An aspartate on a helical face of Tubulin-specific chaperone A from Nematocida sat at the heart of this site, its carboxylate hydrogen-bonded to the backbone of an antibody Fv. Every structure and binding outcome here was computed, and none came from an assay.

The target sequence: MDKLVRIKEQSIKRLEKDIQMYENELVAIQGEKEKEESSGNDYYALRTIEQRSEETRKALESTQTILKKTKAELDRMNNE

The starting Fv: VH: QVQLQQSGTELKKPGASVKISCKATGYSFTIFFMEWIKQRPGHGLEWIGEIYPGDGDTNYNENFKGKATFTANTSSNTVYMQLSSLTSEDSAVYYCARATALGLIEYWGQGTLVTVSA VL: DIVMTQSQKFMSTSVGDRVSVTCKASQNILNLIAWYQEKPGQSPKTLIYSADIRFSGVPDRFTGSASGTDFTLTITNVQSEDLAEYFCQQYLTPPYTFGGGTKLEIK

The predicted pose of the binder on its target:
Amino acid sequence: MDKLVRIKEQSIKRLEKDIQMYENELVAIQGEKEKEESSGNDYYALRTIEQRSEETRKALESTQTILKKTKAELDRMNNE
Amino acid sequence: QVQLQQSGTELKKPGASVKISCKATGYSFTIFFMEWIKQRPGHGLEWIGEIYPGDGDTNYNENFKGKATFTANTSSNTVYMQLSSLTSEDSAVYYCARATALGLIEYWGQGTLVTVSA
Amino acid sequence: DIVMTQSQKFMSTSVGDRVSVTCKASQNILNLIAWYQEKPGQSPKTLIYSADIRFSGVPDRFTGSASGTDFTLTITNVQSEDLAEYFCQQYLTPPYTFGGGTKLEIK
Repeated sequence: MDKLVRIKEQSIKRLEKDIQMYENELVAIQGEKEKEESSGNDYYALRTIEQRSEETRKALESTQTILKKTKAELDRMNNE
Repeated sequence: QVQLQQSGTELKKPGASVKISCKATGYSFTIFFMEWIKQRPGHGLEWIGEIYPGDGDTNYNENFKGKATFTANTSSNTVYMQLSSLTSEDSAVYYCARATALGLIEYWGQGTLVTVSA
Repeated sequence: DIVMTQSQKFMSTSVGDRVSVTCKASQNILNLIAWYQEKPGQSPKTLIYSADIRFSGVPDRFTGSASGTDFTLTITNVQSEDLAEYFCQQYLTPPYTFGGGTKLEIK
């Protein structure tokens, strides 16, 4: 197998891991939000949690886009 | 907010070892990778390797195998890098960094200066 | 190993100007390149990833672009706080290698 094709396949596996990592972090953030809402309900704590959630969602979306582009390039290489 | 707090400056003699700590706060410690980067004037930045605190798995740059060893303590949200058999070439600033599985560095620690001199 | 080359070690510019920092990869890296900013006395900060995506909190005057294996970080409306060293890094495959850096002076 072409070295470049193998590297791209490994990169795809790592990108899929990244998606799982961000999804797991979003679950963790939701738990932190629920805990804060039920105990302190502090405006600044909740704002910080929401900012972290938004940043994580943007990273997830970016990673999904990169994964699509990488898979498309790999398909193009395999069909040459 | 994500913060990586490293231990302080180290002054060492050749042949000694050093252990640098990196305490993570503001995110789920076991979900993300932690990388180590060496910065030496005139030599730029070098990737030393990475550890996944979730399972302790490590991956080292070939140039640092035998030199650097990573460990993680999930009870204290801290990763460690030990450098063995120090020489003057190990004098550098060392960064820990939170990274993705692909290798993208998202957040950097403040750096730890290690100076090795007779 | 993939070599990342920043051919200009030193650049000088003025507030309000446009400046471009370049980086060349020794092979196709699928645009998996990041740009970091290291201000004097501070740790590096991530600016750009995937060649053209700004990291959270990065001003839109920082933009990244790619043409094949040639990558560019462009700073428009340069500000005095942009005094820094700028590094590129490939993250396609380990070992993740860095460019040699470009020091930007603001006059």

Numbering runs sequentially along each chain; binder residues are marked heavy or light, and unmarked residues are the target's. At the start, CDR-H3 held that aspartate, D18, while CDR-H1 covered M21, Y22 and E25, and the light chain reached from I7 and K8 across to I66 and T70. Each round was built on the best design so far, the reference, and judged against it.

With heavy L102A, the complex was predicted to be more stable. The leucine in CDR-H3 had rested against S11, R14 and L15; alanine gave up S11 but kept the others and the backbone hydrogen bond to D18. The backbone bond from light L92 moved from S11 to R14, and light L30 reached E73, although heavy Y52 left K17. The smaller side chain may have let the Fv settle more comfortably against the helix. This design became the reference.

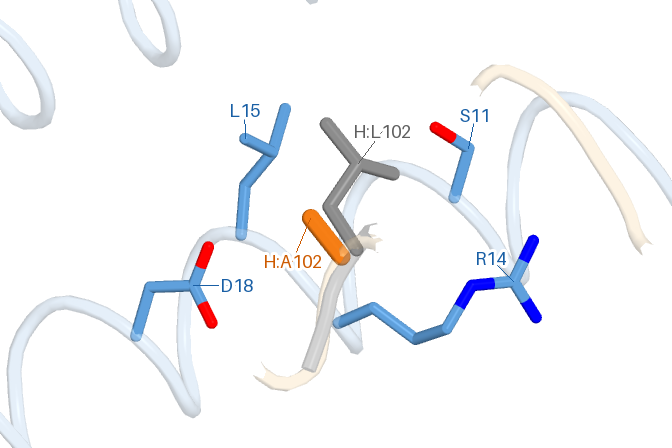
Heavy L102A, with the old side chain gray, the new one orange, and target residues S11, R14, L15 and D18 blue. In every panel, a dashed line is a polar contact in that particular model; the text counts only contacts that most of the models share.

Light S50Q + light T93Y made the Fv a much looser binder in the prediction. The CDR-L2 glutamine met I66 as serine had, but the CDR-L3 tyrosine lost the threonine's hold on I7. Heavy A102 also came away from L15, and light Y49 stopped packing against S62. Added bulk may have disturbed the fit, though neither swap could be blamed alone.

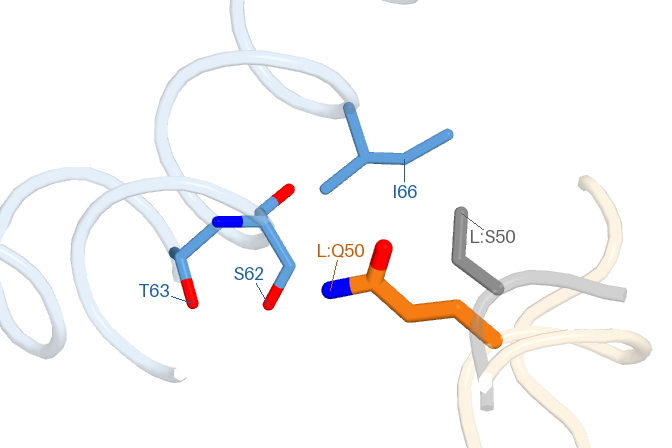
Light S50Q beside S62, T63 and I66.

Given heavy Y107H, the target was expected to find the Fv an essentially unchanged partner. This CDR-H3 tyrosine had only grazed E55, and histidine made no lasting contact, so there was apparently little to lose in this pose. The reference kept its tyrosine.

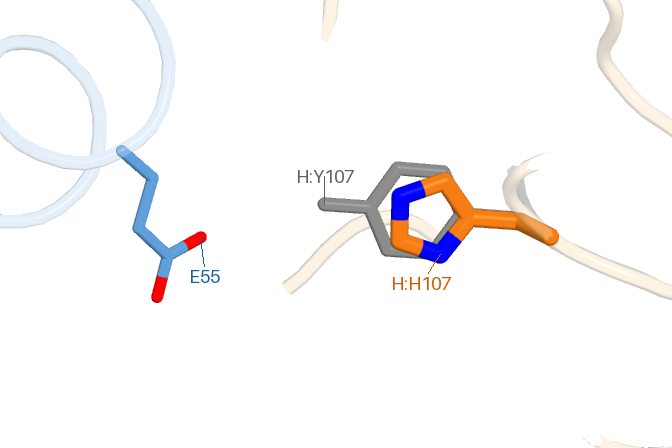
Heavy Y107H near E55.

Light L30F, in CDR-L1, had a neutral influence on modelled binding. Leucine had lain against K8, T70 and E73. The ring kept K8 and E73, let go of T70 and extended to L4 and M77. That looked like an even trade of packing surface, and the swap was not retained.

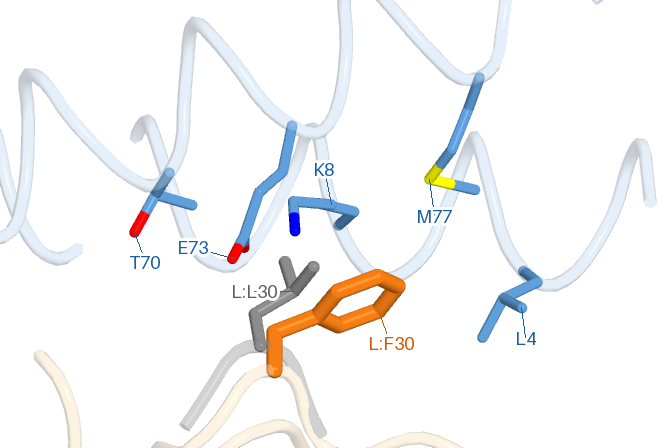
Light L30F among L4, K8, T70, E73 and M77.

Heavy S28G left predicted binding flat against the reference. The CDR-H1 serine had bonded to E25 through both hydroxyl and backbone; glycine retained the backbone bond, and heavy Y52 returned to K17. The hydroxyl seemed to be worth little, as often happens where water can substitute for it. Serine stayed.

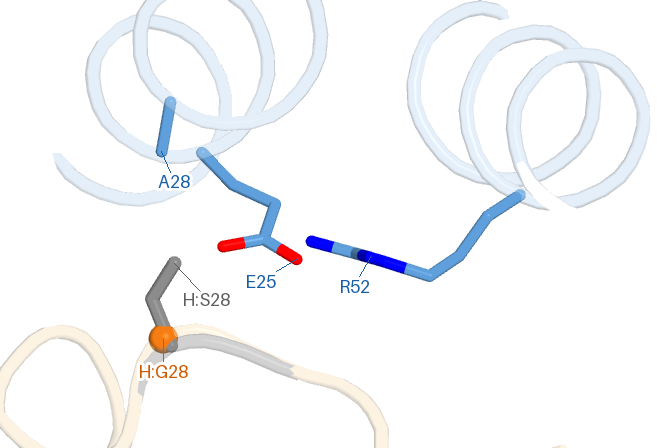
Heavy S28G with the target's E25, A28 and R52.

The computed consequence of light S50L + light L92Q was greatly weakened binding. Light L50 added S62 to the existing contact with I66, while light Q92 kept I7 and the backbone bond to R14 but lost K8. Heavy A102 again parted from L15, and light L30 from E73. Both pairs that enlarged light S50 had now fared badly in a similar way, which cast suspicion on that position without isolating it.

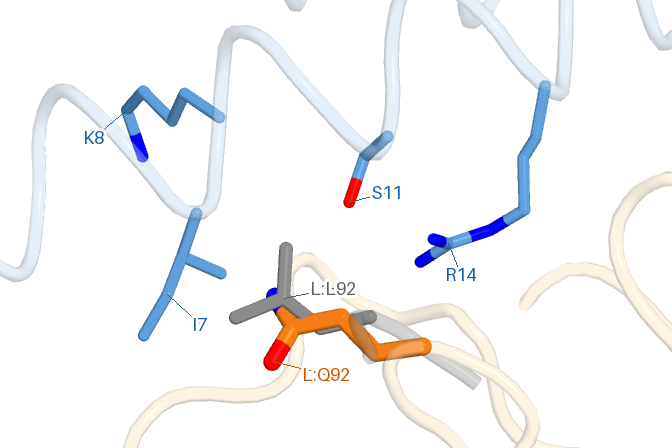
Light L92Q with I7, K8, S11 and R14.

Once the binder acquired light Y91N, the modelled complex was more stable. Tyrosine and asparagine alike only brushed S11, so the position's own contacts did not explain the gain. The differences lay at R14, which now packed against heavy A101 and hydrogen-bonded to light Y96. Removing a ring from CDR-L3 perhaps gave those neighbours room to engage the arginine. The swap joined heavy L102A in the reference.

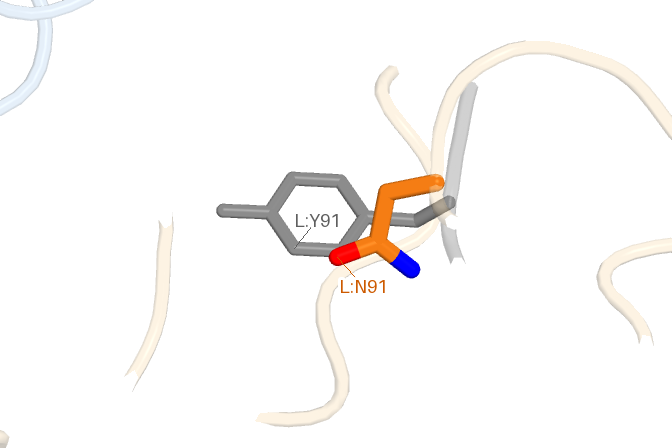
Light Y91N, with no target residue close enough to be drawn.

Light T93S was predicted to make the binder neither tighter nor looser. Without the threonine methyl group, packing against I7 faded to a glancing approach to I7 and R14. Next door, light L92 picked up K8, which may have compensated. The reference stood.

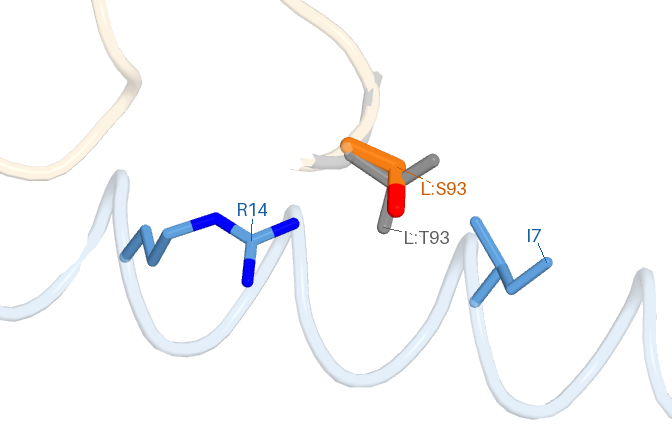
Light T93S beside I7 and R14.

With heavy Y52E engineered into CDR-H2, the target had much the same partner by computation. The tyrosine's packing against K17 became a salt bridge, while light Y96 lost its hydrogen bond to R14. An exposed ion pair often does little more than repay the cost of shedding water, which could explain the draw. The swap was left behind.

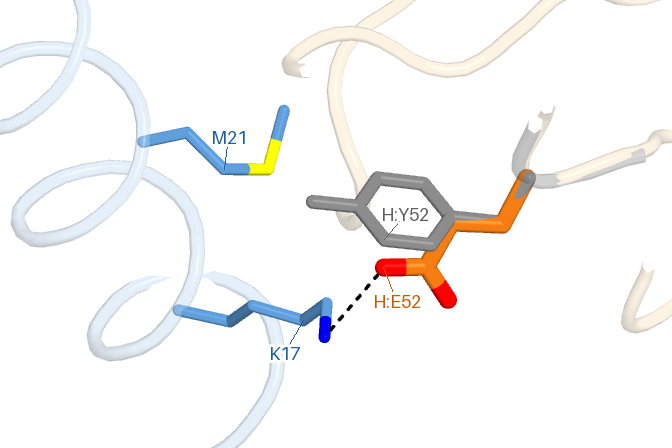
Heavy Y52E with K17 and M21.

Heavy A102R + light L30Q strongly disfavored binding in the model. The arginine kept L15 and the backbone bond to D18 and reached across to bond with T63, but lost R14. The glutamine merely skimmed I66, K69, T70 and E73, where leucine had sat firmly against K8, T70 and E73. The pose shifted, and heavy S28 lost its bonds to E25. A long cation near R14, the loss of a hydrophobic anchor, or both could have been responsible.

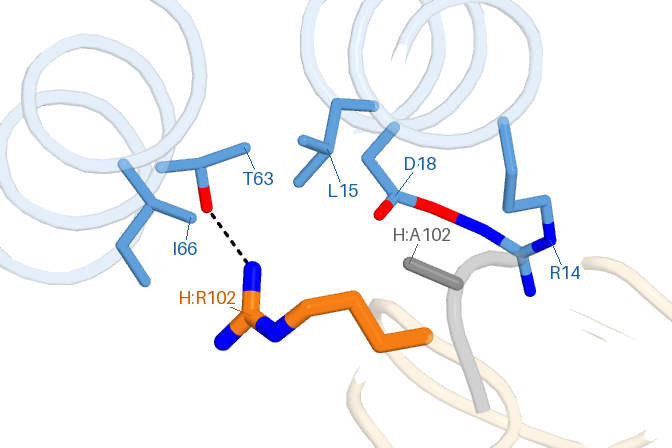
Heavy A102R among R14, L15, D18, T63 and I66.

For heavy T100Y, computed binding was level with the reference. Threonine had packed against D18 and hydrogen-bonded to it; the tyrosine lay instead against Y22, A59 and S62, with backbone bonds to Y22 and T63. The Fv moved, bringing heavy V2 and heavy Y27 onto E55 and drawing heavy I31 off M21 and N24. The site seemed to accept either arrangement about equally, and threonine was retained.

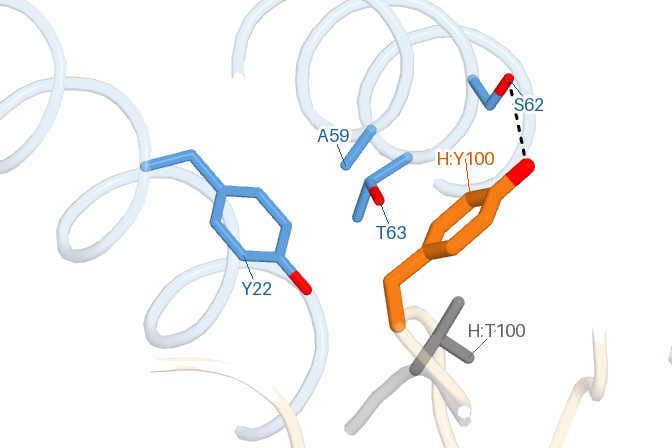
Heavy T100Y with Y22, A59, S62 and T63, the old binder laid onto the new pose.

The result of heavy F32Y + heavy T100D was a large fall in predicted binding. In a shifted pose, the tyrosine touched Y22 and A59 in place of M21, Y22 and E25. The aspartate put a negative charge close to D18, where threonine had offered a hydrogen bond. Repulsion between carboxylates was a plausible cause, but the round could not separate it from the added hydroxyl.

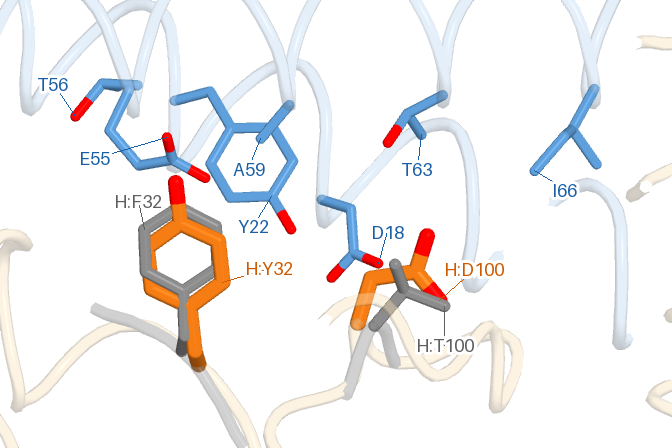
Heavy F32Y + heavy T100D near D18, Y22, A59 and T63, the old binder superimposed on the new pose.

Carrying light Q27V, the complex was expected to be as stable as before. The glutamine, at the edge of CDR-L1, had scarcely reached L4, and valine found no consistent partner. The position appeared too peripheral to matter, and the reference was unchanged.

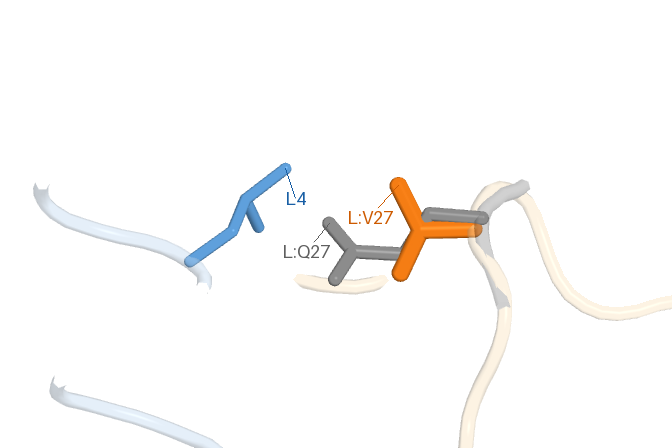
Light Q27V near L4.

Heavy F32L made the Fv a far looser binder, as modelled. The CDR-H1 phenylalanine had spanned M21, Y22 and E25, whereas leucine held only Y22. The Fv shifted toward Q51 and E55, but a similar movement had cost nothing with heavy T100Y, so movement alone was a poor explanation. More likely, a branched side chain could not replace the broad, flat ring beside Y22. Here a single swap accounted for the loss.

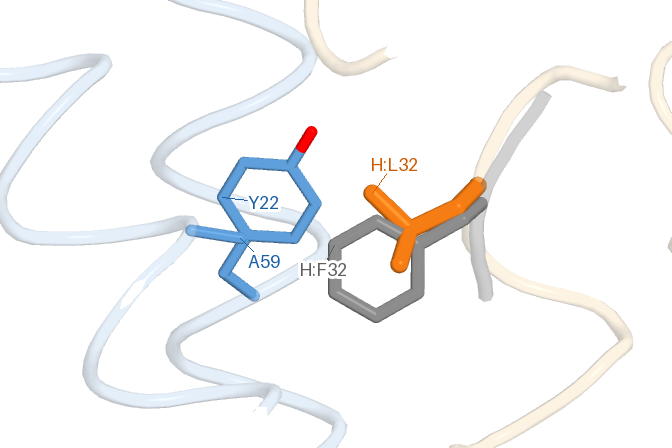
Heavy F32L with Y22 and A59, the old binder laid onto the new pose.

With heavy Y27V + light D52W built in, the target was predicted to find the Fv a much looser partner. Heavy Y27 had been only marginally in touch with E25 and R52, and valine still grazed R52. The tryptophan, however, abolished the salt bridge from light D52 to K69 and put no stable contact in its place. Heavy A101 also left R14. The lost ion pair was the obvious suspect, although the tyrosine might have been supporting the shape of CDR-H1.

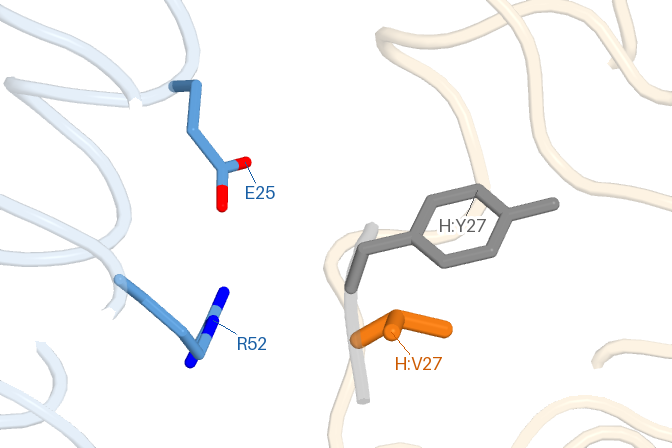
Heavy Y27V beside the target's E25 and R52.

Heavy F32R + light Y49R heavily disfavored computed binding. Heavy R32 kept M21 and formed a salt bridge with E25, but abandoned Y22. Light R49, in the framework, stayed against I66 and exchanged the tyrosine's packing and hydrogen bond at S62 for a bond to T63. Heavy S28 lost its bonds to E25 as well. The new polar contacts apparently did not repay the lost aromatic packing, though each swap's share remained unknown.

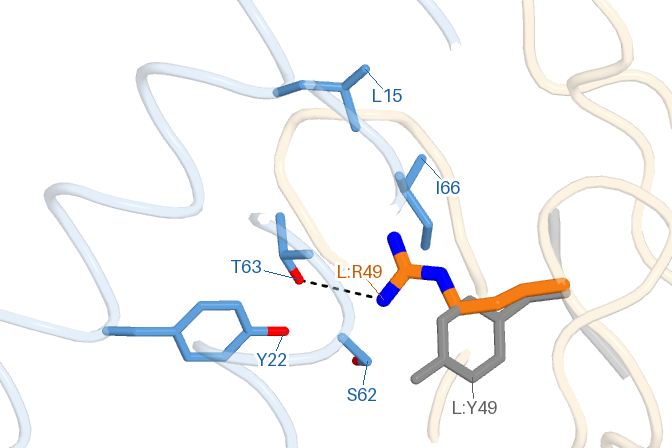
Light Y49R among L15, Y22, S62, T63 and I66.

Heavy I31V + heavy F33W sent predicted binding up relative to the reference. Valine kept E25 while releasing M21 and N24, and tryptophan lay against R14, where phenylalanine had touched K17 and M21. The pose shifted, setting heavy V2 and heavy Y27 against E55. Heavy F32 lost M21 and E25, so those contacts were evidently dispensable in this pose. An indole is a good partner for arginine and may have driven the gain, but neither swap was tried alone. Both entered the reference.

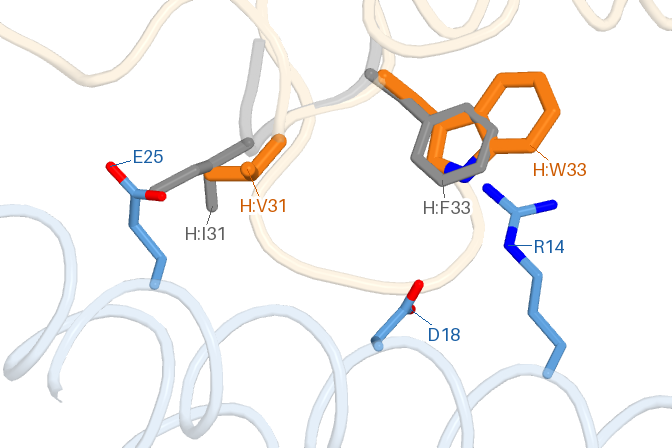
Heavy I31V + heavy F33W with R14, D18 and E25, the old binder superimposed on the new pose.

The modelled consequence of heavy W33R + heavy A101E was severely weakened binding. Arginine traded the tryptophan's packing against R14 for a salt bridge with D18, and glutamate lay against L15, whereas alanine had met T63. Heavy A102 lost its backbone bond to D18, and heavy Y107 its packing against E55. A carboxylate beside a leucine, the missing indole and competition for D18 could each have contributed. The pair was discarded.

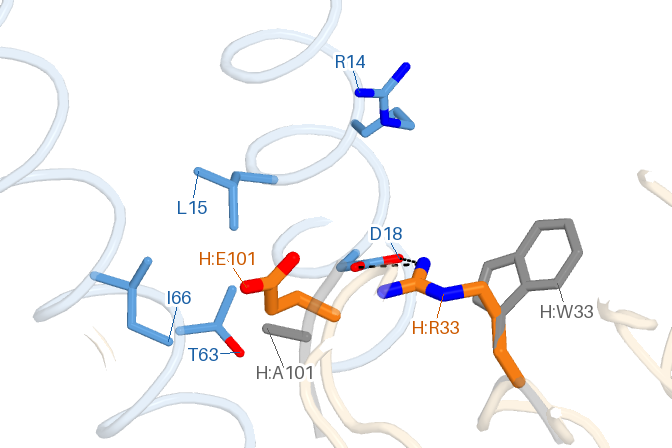
Heavy W33R + heavy A101E among R14, L15, D18, T63 and I66.

The best design overall therefore carried heavy I31V + heavy F33W + heavy L102A + light Y91N. It was predicted to bind far better than the start, with a confidently modelled interface.

Its sequence: VH: QVQLQQSGTELKKPGASVKISCKATGYSFTVFWMEWIKQRPGHGLEWIGEIYPGDGDTNYNENFKGKATFTANTSSNTVYMQLSSLTSEDSAVYYCARATAAGLIEYWGQGTLVTVSA VL: DIVMTQSQKFMSTSVGDRVSVTCKASQNILNLIAWYQEKPGQSPKTLIYSADIRFSGVPDRFTGSASGTDFTLTITNVQSEDLAEYFCQQNLTPPYTFGGGTKLEIK

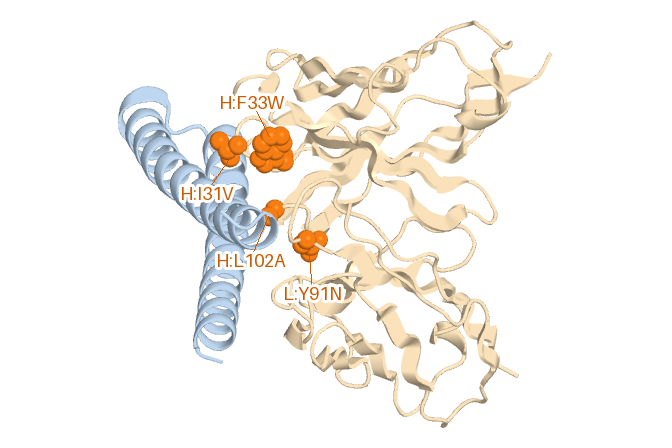
The whole final complex, with the target pale blue, the binder pale orange and the side chains that differ from the start as orange spheres.

What the predictions favored at the centre was a compact CDR-H3 that met D18 with its backbone: alanine at heavy 102 against L15, with small, uncharged residues at heavy 100 and heavy 101. R14 was best served by a mixed surround, with the ring of heavy W33, a salt bridge from heavy E50 and a hydrogen bond from light Y96; the smaller asparagine at light 91 seemed to help indirectly. Phenylalanine at heavy 32, against Y22 and finally A59, was the clearest side-chain requirement.

Around that centre, the favored design placed hydrophobic light L30 and light L92 over the patch formed by I7, K8, T70 and L74, kept light Y49 against I66, and paired light D52 with K69 and heavy R98 with E55. Heavy 28, heavy 52, heavy 107, light 27 and light 93 each tolerated a single swap without gain. The predictions argued against leucine at heavy 32 and, less certainly because the swaps came in pairs, against enlarging light S50, making either of those light-chain leucines polar, removing light D52, or putting charge at heavy 100 to 102. Designs that replaced interface aromatics with arginine were predicted to bind much worse, even when they gained a salt bridge.